# Editing a minibinder against YopX

The target is the YopX protein.

Target sequence: MNDTSFRAWHIEREWMYEVTSINFKTETLTIEYDEMSERAPMKDVTLLPFTGLTDKAGRRIYVGDIVECVFEPWETAYTSRVHISNGSVMFGPFLAKRVFDNNQFVDVIGNAFEHPERLNKNKDDEVDACQKS

Starting binder sequence: DKYREDYIKVIDRIIPIVKEILKEEGKSYNFSEKKWRIIARLVLNLLQEYFEGITIEDLAGLSDEELKELIREVIKEYSELFEDFIKDLQ

The predicted pose of the binder on its target:
Amino acid sequence: MNDTSFRAWHIEREWMYEVTSINFKTETLTIEYDEMSERAPMKDVTLLPFTGLTDKAGRRIYVGDIVECVFEPWETAYTSRVHISNGSVMFGPFLAKRVFDNNQFVDVIGNAFEHPERLNKNKDDEVDACQKS
Amino acid sequence: DKYREDYIKVIDRIIPIVKEILKEEGKSYNFSEKKWRIIARLVLNLLQEYFEGITIEDLAGLSDEELKELIREVIKEYSELFEDFIKDLQ
């Protein structure tokens, strides 16, 4: 298992960093952006682990990502945030493992920190312009 | 293919069954067909998790009565998750 990795959202800076090391004894980590690196306290960031899953395009799926699940044959999409509940990776209310079992189209479209507005895509299906007239 | 056919059949059967179960609880929702299909996919997701090893083909082969009993069990087991999702869809 050589592909364990993290991203770190710095809470005060509101910026996403790559993580190159974590020291659990000192509770610090090395965050990197644009070839610059620094040590930071773990309490200053939200750690976002790699889930071990990849989307259709081969993108790594991290906790906090926003994924779009396209449900064939109806081609209806449902957008949700990636999280962990009771040790299981979840795409919103869906168990990710079972989404892959039944879906062939999972796409990472952003993350809840940099792109929180993308979680609103599901609400577009509730409004029909004809219904308002 | 056979998987796609069974999948469509199962989803189409889950929708009215979920409506029946909710009606027994005094609940009725005016969701679009798209939303009902998303709900059915969540129910399928939960069926596969709760009854480990059960396949789409297995579910497609069940009677409506048998399928309803399985769906009732997962809605009960995952009631908080299911109720939260329904609330979010409203």
């Amino acid at each position: 298992m050589n592909d364990t990795s993290f991203r770190a959202w710095h809470i005060e800076r509101e910026w996403m960093y790559e993580v190159t090391s974590i020291n659990f004894k000192t509770e610090t980590l090395t965050i990197e952006y644009d070839e610059m690196s620094e040590r930071a306290p773990m309490k200053d960031v939200t750690l976002l682990p790699f889930t071990g899953l990849t989307d259709k395009a081969g993108r790594r799926i991290y906790v906090g990502d926003i994924v779009e699940c396209v449900f064939e044959p109806w081609e209806t999409a449902y957008t949700s945030r990636v999280h962990i509940s009771n040790g299981s990776v979840m795409f919103g209310p869906f168990l990710a493992k079972r989404v892959f079992d039944n879906n062939q189209f999972v796409d990472v479209i952003g993350n809840a920190f940099e792109h929180p507005e993308r979680l609103n895509k599901n609400k577009d299906d509730e409004v029909d312009a004809c219904q308002k007239s | 293919d056979k998987y796609r056919e069974d999948y469509i059949k199962v989803i189409d059967r889950i929708i009215p069954i979920v409506k029946e179960i909710l009606k027994e609880e005094g609940k009725s929702y005016n969701f679009s067909e798209k939303k009902w299909r998303i709900i059915a996919r969540l129910v399928l997701n939960l069926l596969q998790e709760y009854f480990e090893g059960i396949t789409i083909e297995d579910l497609a082969g069940l009677s409506d009565e048998e399928l309803k009993e399985l769906i009732r069990e997962v809605i009960k087991e995952y009631s908080e998750l299911f109720e939260d999702f329904i609330k979010d869809l409203q």

All structures and outcomes here are computed rather than measured, with each effect inferred by comparing predicted interfaces.

1. The first round makes binder edits Y3H in helix 1 and L81M in helix 5, and ranks worse than the starting design, our baseline. Histidine loses the tyrosine's hydrogen bond to target N102, while methionine keeps the leucine's contact with target P93. The binder also shifts, so neither edit can be singled out.

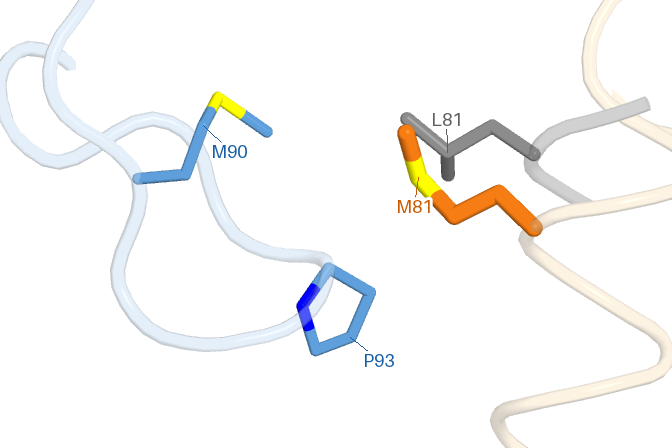
Binder edit L81M is shown near target M90 and P93, with the old side chain gray, the new one orange and target residues blue. The close-ups each come from a single predicted structure, whose polar contacts are dashed; the text counts only contacts that most of the models share.

2. Q48D in helix 2 with F85L in helix 5 underperforms in silico. Aspartate forms a salt bridge with target R98 but gives up the glutamine's hydrogen bonds to target R98 and N102, and the binder moves. Leucine still lies against target Y78 and P93, making Q48D the likelier cause.

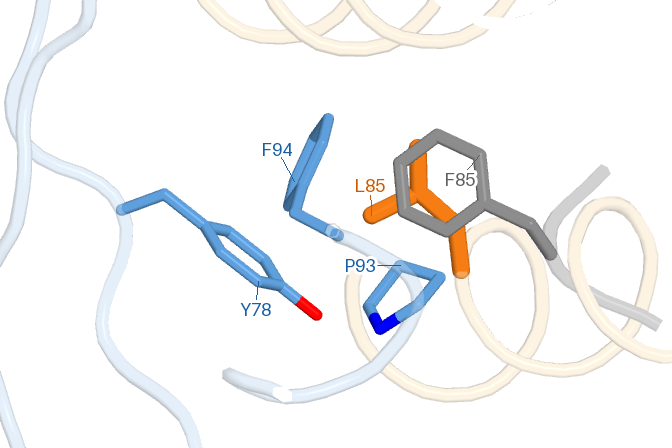
Binder edit F85L sits beside target Y78, P93 and F94.

3. Together, K34H and Q48W in helix 2 are predicted to be harmful. Histidine only grazes target T76, where lysine rested. Tryptophan lies against target R98 without the glutamine's hydrogen bonds, suggesting that bulk is a poor substitute for those polar contacts.

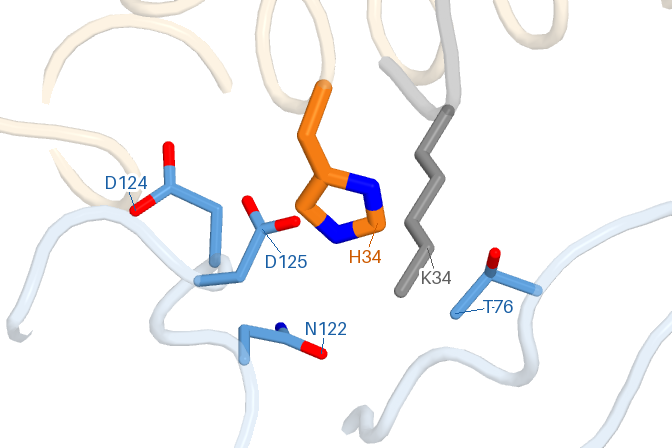
Binder edit K34H appears with target T76, N122, D124 and D125.

4. With L42K and E49T in helix 2, the design ranks far worse. In the baseline, leucine covers target P93 and F94, and glutamate pairs with target R98. The edited binder cannot be placed reliably, but burying a charge on a nonpolar patch while removing a salt bridge is a plausible explanation.

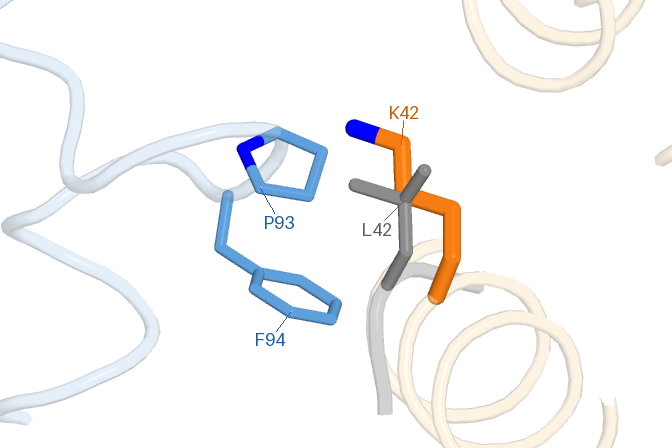
Binder edit L42K is drawn with target P93 and F94.

5. R37L and E49P, also in helix 2, are predicted to weaken binding. Leucine preserves the arginine's contact with target W74. Proline still touches target L95 and R98, but cannot form the glutamate's salt bridge and may strain the helix.

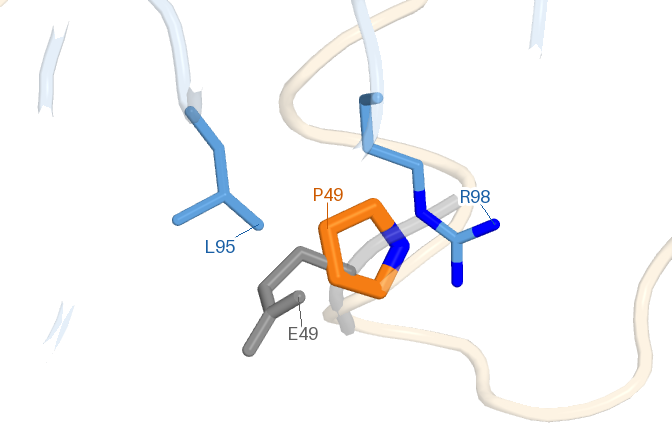
Binder edit E49P lies near target L95 and R98.

6. Pairing I11T in helix 1 with Q48F underperforms badly in silico. The small, polar threonine loses the isoleucine's hold on target W74. Phenylalanine merely brushes target R98 and cannot hydrogen-bond to target N102. The binder shifts, and both losses may contribute.

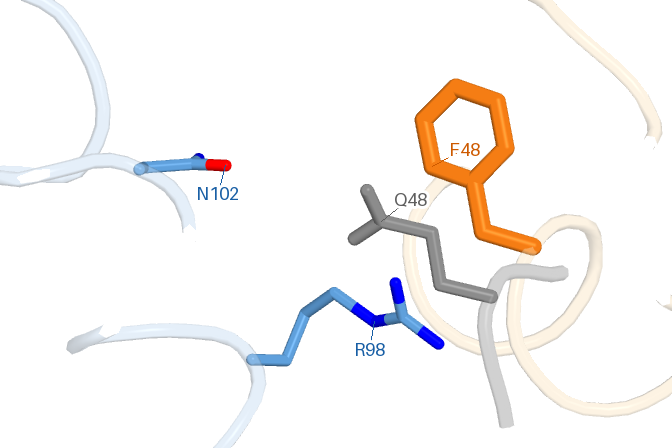
Binder edit Q48F is shown with target R98 and N102.

7. R4H in helix 1 plus L81W is predicted to be very harmful. Histidine trades a salt bridge with target E72 for contact with target W74. Tryptophan reaches beyond target P93 to M90 and L95, yet binder N45 loses its hydrogen bond to the target L95 backbone. The large ring may push the binder out of register.

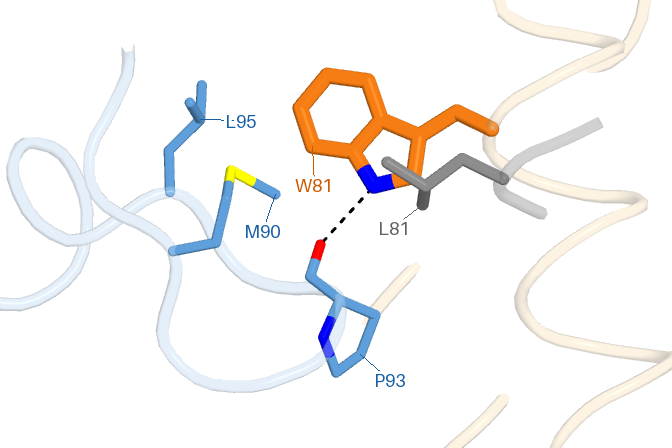
Binder edit L81W appears among target M90, P93 and L95.

8. The double alanine replacement L42A and E49A ranks worse. Binder A42 still meets target P93 and F94, though presumably it covers them less well than leucine. Binder A49 loses both the salt bridge to target R98 and the contact with target L95, and the binder settles differently.

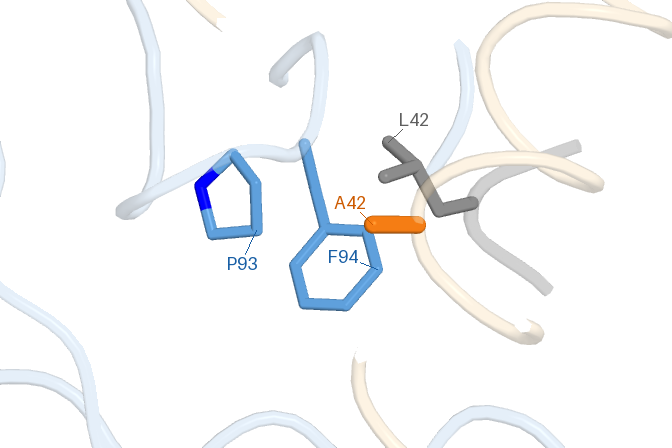
Binder edit L42A sits by target P93 and F94.

9. Y7I in helix 1 and D88E in helix 5 are predicted to be helpful, and both enter the baseline. Isoleucine retains little of the tyrosine's contact with target P73. Glutamate hydrogen-bonds to target Y78, whereas aspartate had no stable partner. Its extra reach may explain the gain, though the edits are not tested separately.

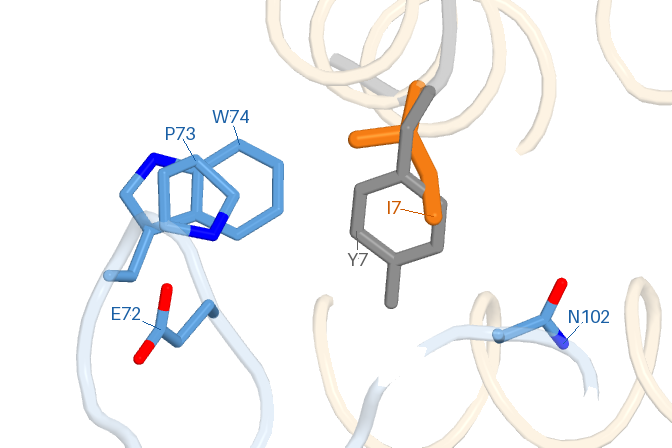
Binder edit Y7I is drawn with target E72, P73, W74 and N102.

10. R41E and N45K in helix 2 rank far worse than the new baseline. Arginine had rested on target F71 and bonded to the target E72 backbone, while asparagine fitted against target F94, L95 and R98. No reliable arrangement emerges for the edited complex. A carboxylate beside aromatic rings and a long lysine in the asparagine's place could each be disruptive.

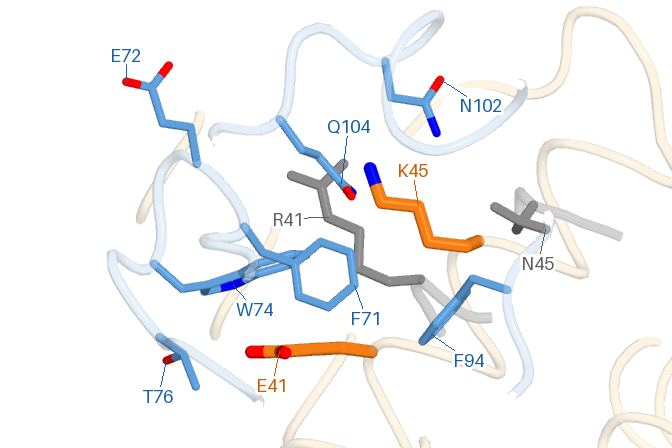
Binder edits R41E and N45K appear with target F71, E72, W74, T76, F94, N102 and Q104.

11. Combining I8F in helix 1 with L46E in helix 2 is predicted to weaken binding greatly. Phenylalanine keeps contact with target P73 but leaves target W74 for E72, and glutamate loses the leucine's faint contact with target L95. As the binder moves, its I11 also leaves target W74, so uncovering that ring may be the main cost.

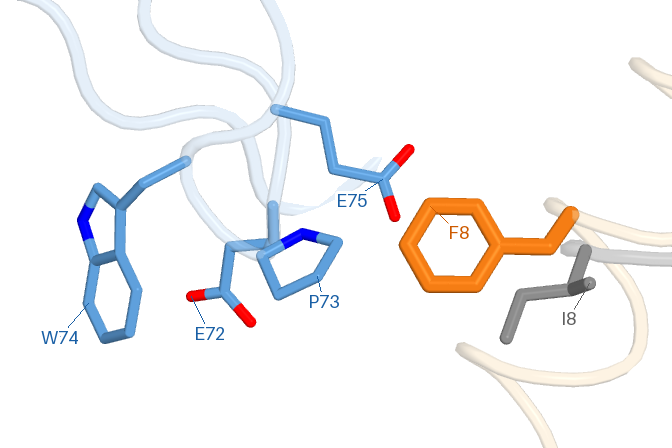
Binder edit I8F lies alongside target E72, P73, W74 and E75.

12. R37Y with L81M strongly underperforms in silico. Tyrosine stays on target W74 and adds a hydrogen bond to the target E72 backbone, while methionine stays on target P93. These contacts do not explain the drop. Losses elsewhere may matter: binder I11 leaves target W74, and binder E49 loses a salt bridge to target K97.

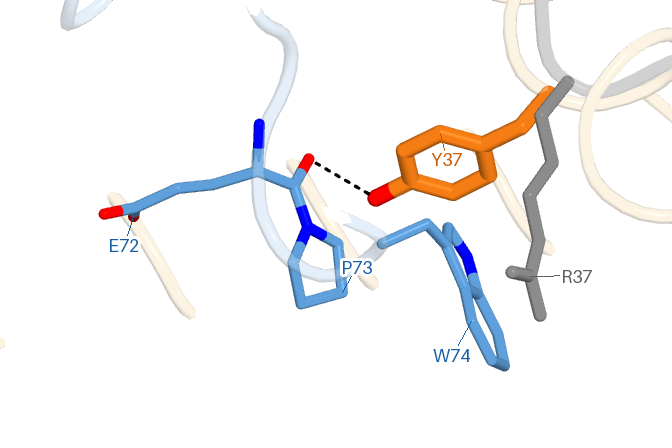
Binder edit R37Y is shown beside target E72, P73 and W74.

13. K34Q and R37I are predicted to be harmless but bring no clear gain, so the baseline stands. Glutamine takes over the contact with target T76, and isoleucine the one with target W74. Neither contact appears to need a positive charge.

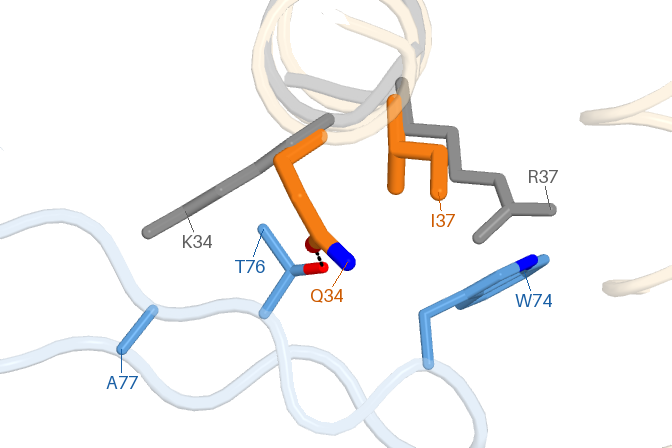
Binder edits K34Q and R37I are drawn with target W74, T76 and A77.

14. The design carrying R37K and L81A ranks far worse. Lysine maintains contact with target W74, but alanine no longer reaches target P93, and binder E49 again loses its salt bridge to target K97. Since the lysine edit is conservative, removing the leucine's nonpolar bulk seems the likelier cause.

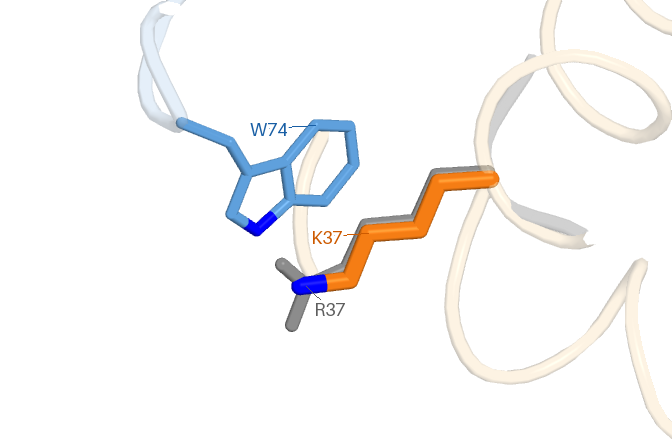
Binder edit R37K sits next to target W74.

15. Y3W and R13M in helix 1 outperform the baseline in silico and are carried forward. Tryptophan exchanges the tyrosine's hydrogen bond to target N102 for glancing contacts with target E72, N102 and Q104. Binder position 13 has no stable target contact before or after, so the contacts leave this gain unexplained.

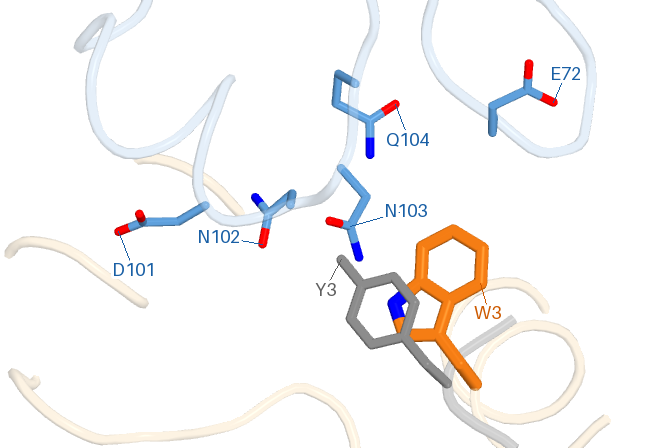
Binder edit Y3W appears near target E72, D101, N102, N103 and Q104.

16. R41F and F85L are predicted to strengthen binding, and both are kept. Phenylalanine gives up the arginine's hydrogen bond to the target E72 backbone but adds target W74 to its contacts with F71 and F94, probably a better match for this aromatic cluster. Leucine still covers target Y78 and P93. Nearby, binder L81 gains contact with target M90, and binder E88 a hydrogen bond to target N122, so either edit could contribute.

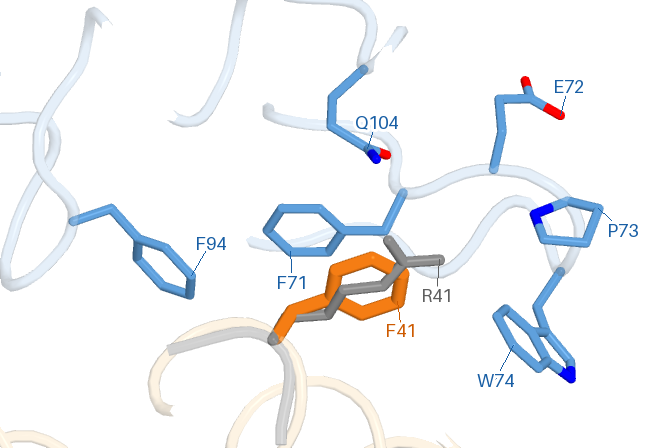
Binder edit R41F is shown among target F71, E72, P73, W74, F94 and Q104.

The best design carries Y3W, Y7I, R13M, R41F, F85L and D88E. It ranks far better than the start, and its interface is predicted with confidence.

Final binder sequence: DKWREDIIKVIDMIIPIVKEILKEEGKSYNFSEKKWRIIAFLVLNLLQEYFEGITIEDLAGLSDEELKELIREVIKEYSELFEDLIKELQ

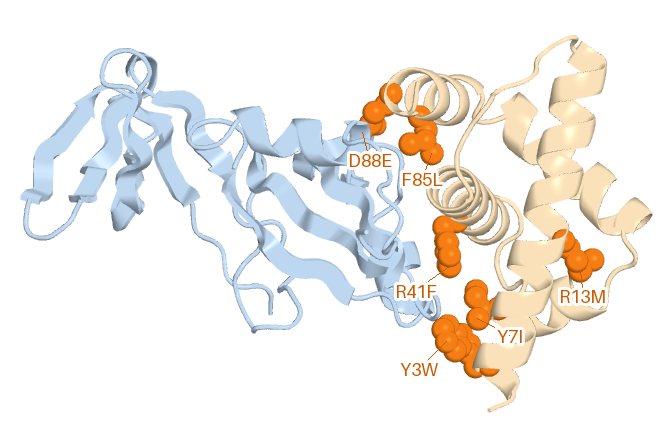
The whole final complex has the target in pale blue and the binder in pale orange, with side chains that differ from the start as orange spheres.

Against YopX, the predictions favor a nonpolar core bordered by well-placed polar groups. Binder I8 and I11 cover target W74, while binder I38, F41 and L42 span the rings of target F71, W74, Y78, P93 and F94. Leucines at binder positions 81 and 85 extend that core around target P93.

At the border, the favored side chains are amides at binder positions 45 and 48, bonding to the target L95 backbone and target N102 respectively, and glutamates at 49, for target K97 and R98, and 88, for target Y78 and N122. Binder positions 34 and 37 can do without their charges.

The predictions disfavor uncovering target W74, putting glutamate at binder position 41 or lysine at 42 or 45, and replacing binder Q48, E49 or L81. Because every edit comes with a partner, these preferences for individual positions remain inferences.